Client: The target is a bacterial 8-oxo-dGTP diphosphatase, and the site mixes glutamates and a few basic residues with nonpolar side chains. How does a nanobody cover such a surface when burying a charge means stripping away its water?

The target sequence: MKHTGTSIIFHNSKQQVLLMLRDNIPTIPYPGMWDLPGGHVEPGETPAECIAREMMEEIEINVEGCTLFRSYDFSDRTEYVFLKQAELNIEEIVLHEGEMLRWFSRSDVENTELAYGFNLVVSDFFAALNP

The starting nanobody: EVQLVESGGGLVQPGGSLTLSCAASGFTFSDYGMAWYRQAPGKKRELVAYIFSSGFTFYMKSVKGRFTISRDNAKNSVYLQMNSLRAEDTAVYYCAASSADTQKKYWGQGTLVTVSS

Co-folded model of the target and the binder:
């Protein structure tokens, strides 16, 4: 049964995107891989409400003003991907999930296998940014 | 200058109720998310509840169903209604402000809530 997911691409003035390193434990999917922040939509929640809740829960960041980039229909889920331009200082972020956050350039992402098929999503973002 | 001034803290018995208030100045209040944090002795400051500028709310699991955050943009104020209080709710409660556009939080000085017999 497919679920509905949300994720967010934070991007900065240096054309970098924010990724989250997943815990490296064997009992979860994609252990130790880089991922987009996000989570599952709960019953009664819109995708926009979900990403706001998830970002407050995961990193205590208010993402009001984010915009929908695209929805993706993967085999296991429909994924709503949001965008937010932000100059986040990782040292000031309270991280409640995952091992760490890092800013990635386009070339960094090209050399990194991301969780959940997100290479496609981030590649689409960079193509849209510089068509 | 940003100012956040909390009030309403005090001593209350377990199962009791208390309302905290925070008066804000020095910024466009309606553009900001507002939060309550708390810090118990020897513990890290932790988020309790958040209210977005849109009015959407978020609660940490430990308080969901017992606490209600609300805002009054006309009075530049945010409130925390605390019901069914427990001893583990004892802490200094801080009002905080943030916007989606900034990376900094602004903090009040705190108000002490003590839940004990």
């Amino acid at each position: 049964m497919k679920h509905t997911g949300t994720s967010i691409i934070f991007h900065n003035s240096k054309q970098q995107v924010l990724l989250m390193l997943r815990d490296n434990i064997p009992t979860i999917p994609y252990p130790g891989m880089w991922d987009l922040p996000g989570g599952h939509v709960e019953p009664g929640e819109t995708p926009a409400e979900c990403i706001a809740r998830e970002m407050m829960e995961e990193i205590e960041i208010n993402v009001e003003g984010c915009t929908l980039f695209r929805s993706y229909d993967f085999s296991d889920r429909t994924e709503y991907v949001f965008l937010k331009q932000a100059e986040l200082n990782i040292e000031e972020i309270v991280l409640h999930e995952g091992e760490m956050l890092r800013w990635f350039s386009r070339s960094d992402v090209e050399n990194t296998e991301l969780a959940y098929g997100f290479n496609l999503v981030v590649s689409d973002f960079f193509a849209a940014l510089n068509p | 200058e940003v100012q956040l001034v909390e009030s309403g803290g005090g001593l209350v018995q377990p199962g009791g109720s208390l309302t905290l208030s925070c008066a804000a100045s020095g910024f466009t209040f309606s553009d900001y998310g507002m939060a309550w944090y708390r810090q118990a002795p020897g513990k890290k400051r932790e988020l309790v509840a958040y209210i977005f500028s849109s009015g959407f709310t978020f609660y940490m699991k430990s308080v969901k169903g017992r606490f209600t955050i609300s805002r009054d943009n006309a009075k530049n104020s945010v409130y925390l209604q605390m019901n069914s209080l427990r001893a583990e709710d004892t802490a200094v409660y801080y009002c905080a402000a943030s916007s989606a556009d900034t990376q900094k939080k602004y903090w009040g000085q705190g108000t002490l809530v003590t839940v004990s017999s």

Consultant: Every structure here is predicted, and every effect comes from comparing computed interfaces, with nothing measured. At the start, the binder's L47, Y50, F52 and F58 surround M56 on a target helix, and binder F56 lies against target E49. Along the adjoining target loop, E60 hydrogen-bonds with binder Y37, N62 with binder Y50, and E64 with binder S53 and S54. In CDR3, A100 touches target N62 and E64, while Q103 reaches target L88.

Client: With that as our template, what does S53Y/F56I do in CDR2?

Consultant: It is predicted to be tolerated, with essentially no change, so the template stays. Binder Y53 keeps the backbone hydrogen bond to target E64 but replaces serine's side-chain bond with simple contact. Binder I56 meets target E49 as phenylalanine does, while binder F58 loses target R53.

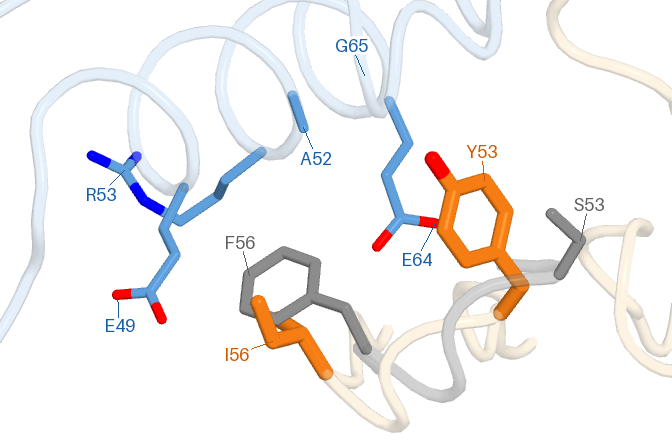
S53Y/F56I, with old side chains in gray, new ones in orange, and target residues including E49 and E64 in blue. In every panel, a dashed line is a polar contact in that particular model; the text goes by what most predictions agree on, which may be fewer bonds.

Client: What about A100W/Q103M in CDR3?

Consultant: Computed binding goes down sharply. Binder W100 gives up target E64 for contact and a backbone hydrogen bond with K84, and binder M103 touches target I61 as well as L88. These added contacts don't explain the loss, though tryptophan may be too bulky here.

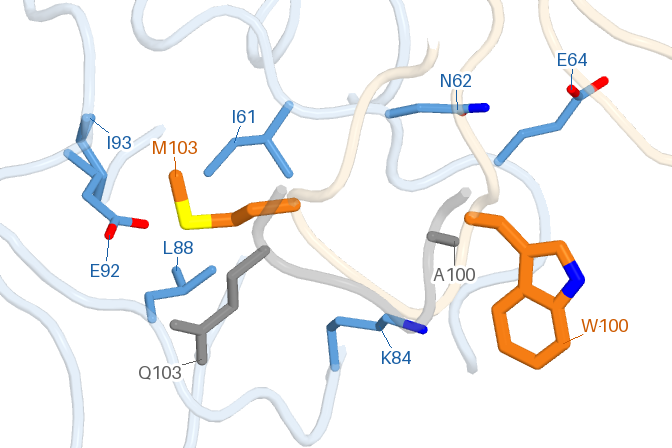
A100W/Q103M beside target I61, N62, E64, K84 and L88.

Client: And F56K/A100S?

Consultant: This mutant is superior by the score and becomes the template. Binder K56 adds a salt bridge to target E49, which phenylalanine only touches. Binder S100 hydrogen-bonds to the backbone of target E64 and, through its own backbone, to target K84. Either substitution could be offsetting binder F58's lost contacts with target R53 and M56.

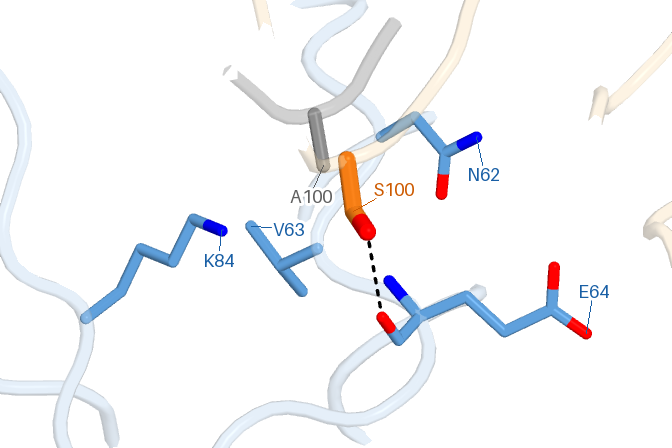
A100S among target N62, V63, E64 and K84.

Client: How does F52W/F58M fare in CDR2?

Consultant: It is predicted to destabilize the complex and is dropped. Binder W52 keeps phenylalanine's partners, adding contact with target M56 and a hydrogen bond to N62. Binder M58 touches target M56 as well as E57. The contacts offer no clear cause, a reminder that more of them need not mean a better fit.

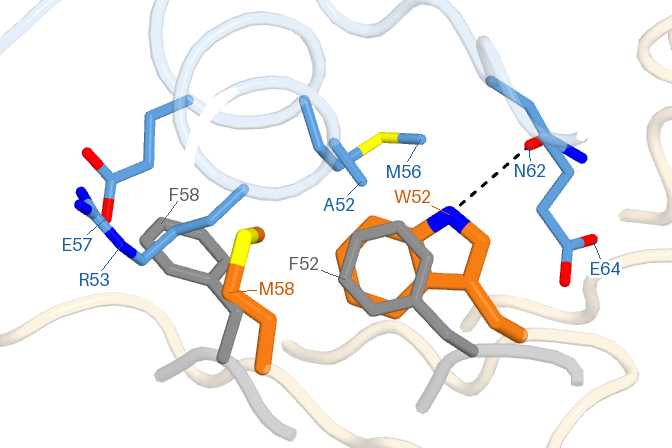
F52W/F58M with target A52, R53, M56, E57 and N62.

Client: What happens with K56Y/S99D?

Consultant: Computed binding holds about level, and the template is unchanged. Binder Y56 trades the salt bridge with target E49 for a hydrogen bond to E45. In CDR3, S99 only grazes target N62, and D99 has no lasting partner. Gains in CDR2 packing may balance the loss of hydrogen bonds from binder S98 and K105.

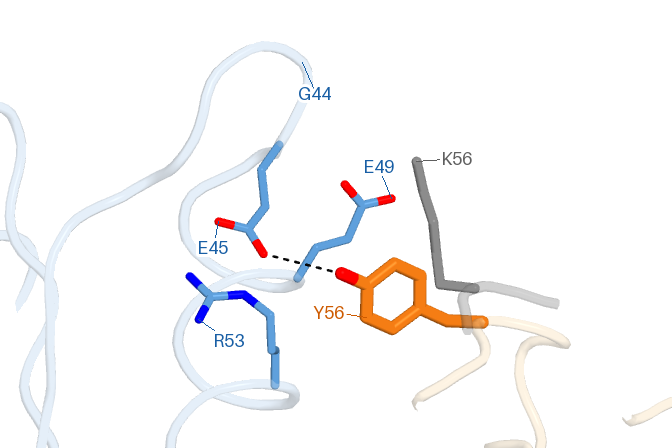
K56Y near target E45, E49 and R53.

Client: And F58R/Q103Y?

Consultant: That mutant is inferior by the score. Binder R58 forms salt bridges with target E42 and E57, and binder Y103 extends beyond target L88 to I61, K84 and A86. However, the new arginine sits near positively charged target R53, and binder S54 loses a hydrogen bond to target E64. Those costs may outweigh the gains.

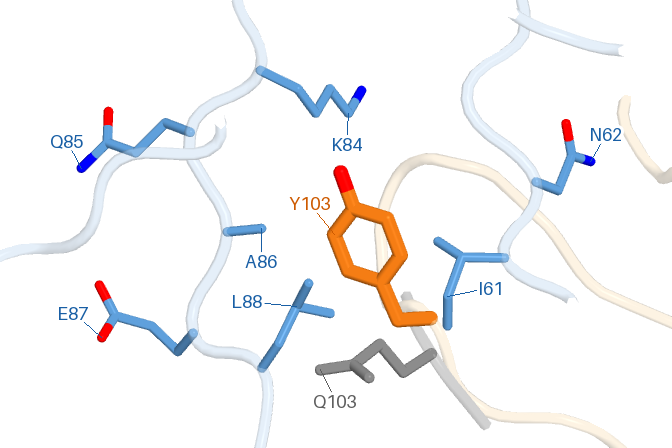
Q103Y alongside target I61, K84, A86 and L88.

Client: What do the positive charges of S99K/S100R do in CDR3?

Consultant: They are predicted to be very damaging. Binder K99, like serine, only brushes target N62. Binder R100 rests against target E64 but loses serine's hydrogen bonds to E64 and K84. A new salt bridge from binder D101 to target K84 apparently cannot compensate.

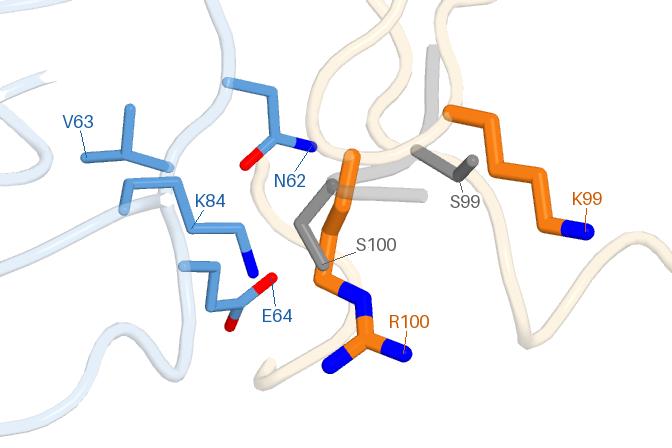
S99K/S100R with target N62, V63, E64 and K84.

Client: How about K56Y/K105R?

Consultant: Computed binding goes up, making this the template. Binder Y56 again hydrogen-bonds to target E45. In CDR3, R105 forms a salt bridge with target E60, where lysine bonds to the backbone, and binder F58 regains target R53 and M56. Since K56Y/S99D is neutral, it is tempting to credit the arginine, but S99D could be masking a benefit from tyrosine.

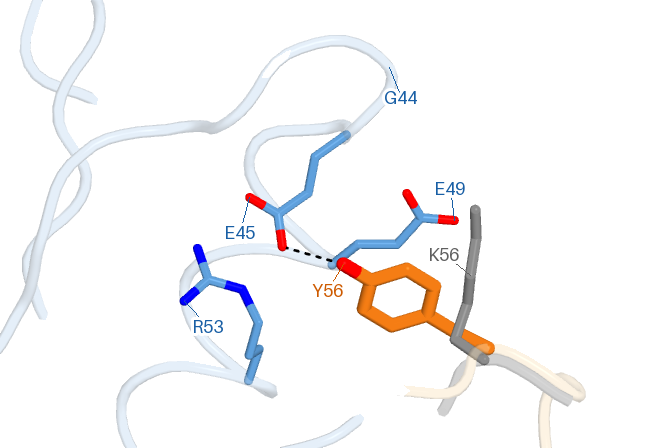
K56Y beside target G44, E45, E49 and R53.

Client: What does Y56M/S98V give?

Consultant: It is predicted to stabilize the complex, and both substitutions join the template. The binder's M56 leaves target E45 and lies along E49, A52 and R53, where a flexible nonpolar chain plausibly suits the helix's hydrocarbon portions. In CDR3, V98 loses serine's backbone hydrogen bond to target N62, and binder Y37 loses its bond to target E60. Added packing by binder L47 and Y50 may help, but neither substitution is isolated.

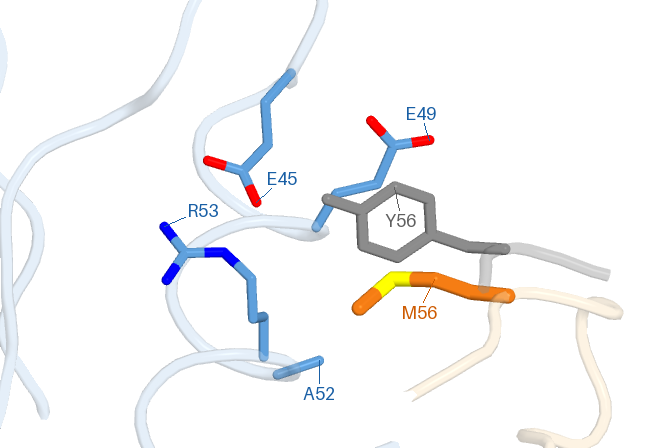
Y56M against target E45, E49, A52 and R53.

Client: And F52N/S100V?

Consultant: By the score, it is far inferior. Binder F52 spans target A52, M56, N62 and E64, whereas asparagine reaches only E64. Binder V100 also lacks the backbone hydrogen bond to target K84. Lost nonpolar cover and a lost polar anchor are both plausible causes.

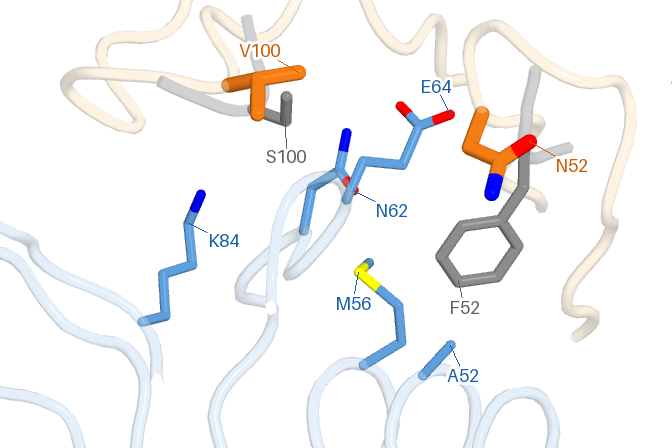
F52N/S100V with target A52, M56, N62, E64 and K84.

Client: What is the effect of S54R/V98A?

Consultant: A large destabilization is predicted. In CDR2, R54 keeps the backbone hydrogen bond to target E64 without gaining a salt bridge. Binder A98 restores a backbone bond to target N62, while binder Q103 shifts from target N62 toward L88 and N89. That shift might matter, but the contacts don't account for so large a drop.

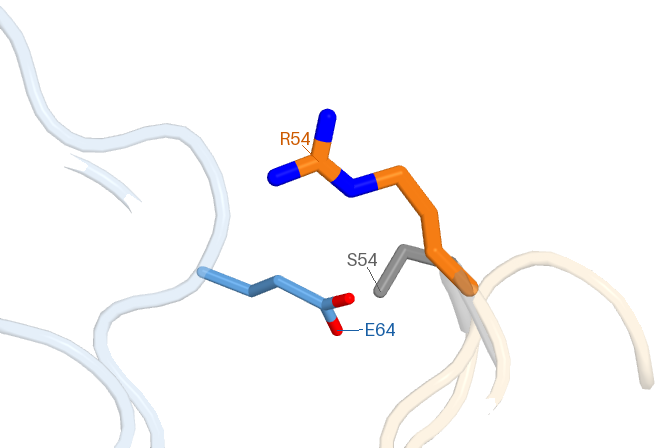
S54R next to target E64.

Client: And two histidines, S53H/S100H?

Consultant: Computed binding goes down. Binder H53 loses the side-chain hydrogen bond to target E64, and binder H100 the backbone bond to target K84. Tyrosine at 53 gives up the same bond in a tolerated mutant, so position 100 is the likelier cause, though this pair cannot settle it.

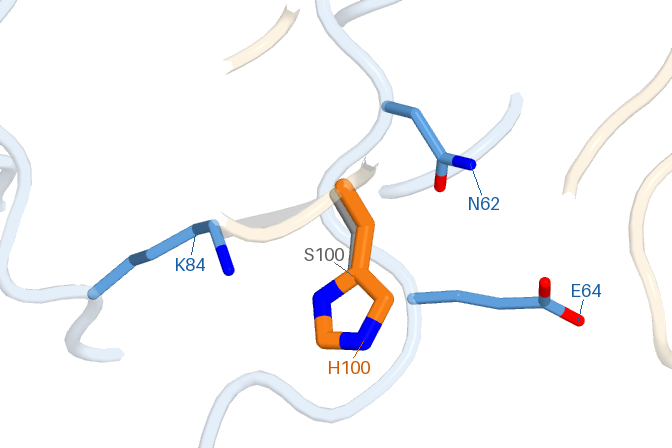
S100H near target N62, E64 and K84.

Client: What about G33H/F58D, which involves CDR1?

Consultant: It is predicted to be severely damaging. In the template, binder G33 skims target N62, and binder F58 covers target M56 and E57. The mutant cannot be placed reliably on the target, so its contacts are unknown. Aspartate might repel target E57, or histidine might crowd the space that glycine leaves.

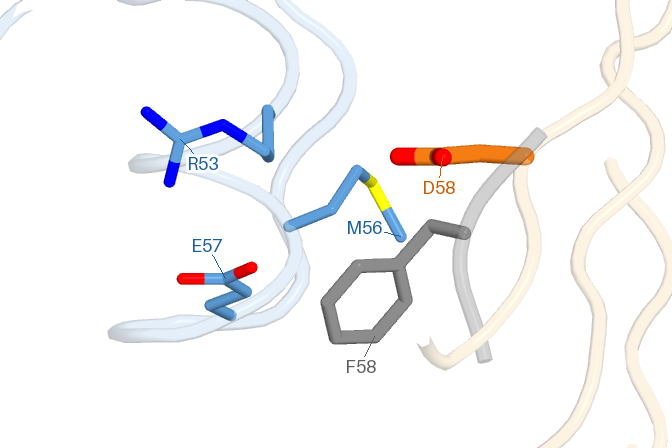
F58D with target R53, M56 and E57.

Client: How does Y50V/R105K compare?

Consultant: It is inferior to the template by the score. In CDR2, V50 still touches target M56 but loses tyrosine's contact and hydrogen bond with N62. Binder residue 105 bonds to the backbone of target E60 in both this template and the mutant, which suggests that the missing tyrosine matters more.

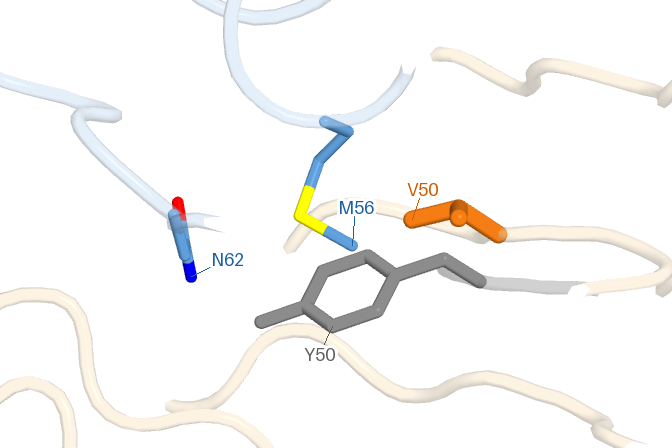
Y50V beside target M56 and N62.

Client: And F52I/S100G?

Consultant: Computed binding falls steeply. Binder I52 is nonpolar, yet like asparagine it touches only target E64, so the ring's shape and reach probably count. Binder G100 keeps the backbone bond to target K84 but loses contact with N62, and it may also loosen the loop.

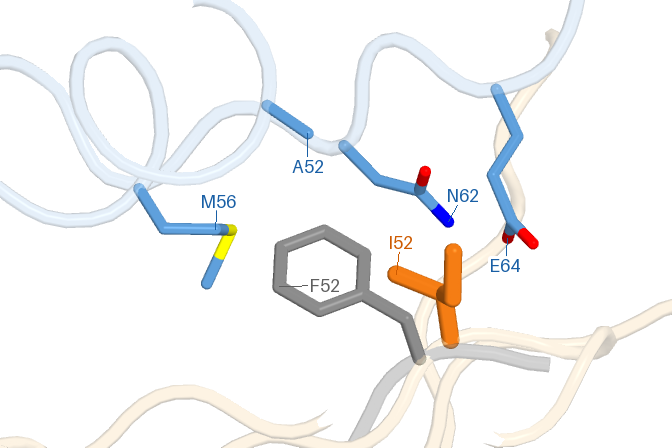
F52I among target A52, M56, N62 and E64.

Client: What if two CDR3 residues swap, as in S100Q/Q103S?

Consultant: The swap is predicted to destabilize the complex greatly. Binder Q100 loses the backbone bond to target K84 and makes only glancing contacts. Binder S103 seems too short to replace glutamine, which touches target I61 and N62 and hydrogen-bonds to the latter's backbone.

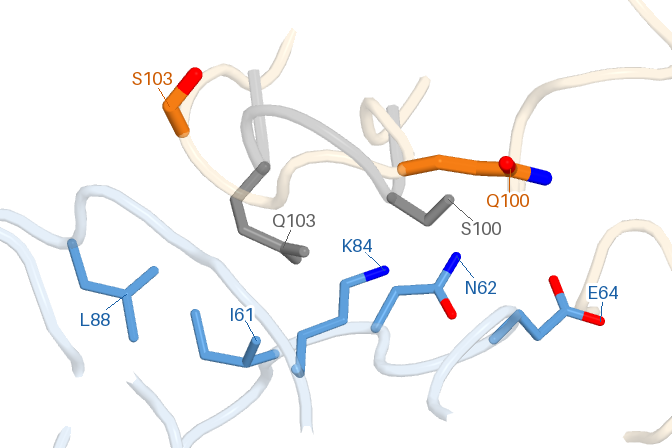
S100Q/Q103S with target I61, N62, E64 and K84.

Client: And F52N/S54R?

Consultant: This mutant is markedly inferior by the score. Binder N52 again leaves target A52, M56 and N62. Binder R54 loses the backbone hydrogen bond to target E64 and hardly meets that residue, despite their opposite charges.

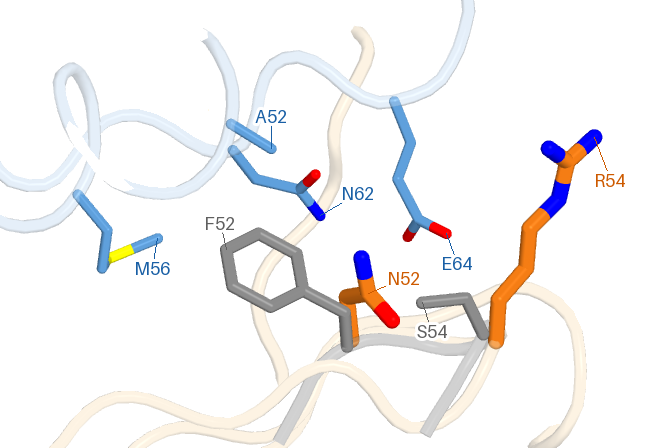
F52N/S54R near target A52, M56, N62 and E64.

Client: Which design ranks highest overall?

Consultant: The template carrying F56M/S98V/A100S/K105R relative to the start. Its computed binding is far above the starting nanobody's, and its interface is predicted with confidence.

Its sequence: EVQLVESGGGLVQPGGSLTLSCAASGFTFSDYGMAWYRQAPGKKRELVAYIFSSGMTFYMKSVKGRFTISRDNAKNSVYLQMNSLRAEDTAVYYCAAVSSDTQKRYWGQGTLVTVSS

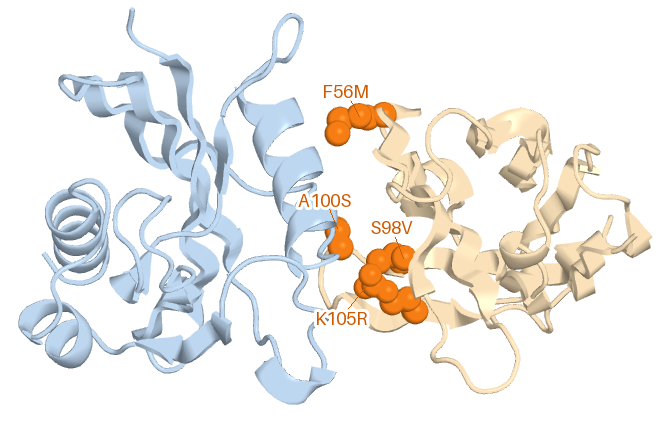
The whole final complex, with the target in pale blue, the binder in pale orange, and side chains that differ from the start as orange spheres.

Client: So what does this target want from a binder?

Consultant: The predictions favor nonpolar cover over the target helix and hydrogen bonds along the adjoining loop, although paired substitutions leave each position's share uncertain. On the binder, that means L47 and aromatic Y50, F52 and F58 around target M56, with a flexible methionine at 56 against target E49, A52 and R53. Binder serines 53 and 54 suit target E64, with some latitude at 53. In CDR3, the favored set is a small polar S100 near target N62 and K84, a Q103 long enough to reach the target backbone, and a basic residue at 105 beside target E60. Binder V98 is carried along with little direct contact.

The predictions argue against shrinking the binder's aromatics at 50 and 52, putting a charge at 58, or adding bulk at 100. Nor do they favor adding positive charge simply because the site is acidic: every mutant with arginine at binder position 54, 58 or 100 lowers computed binding.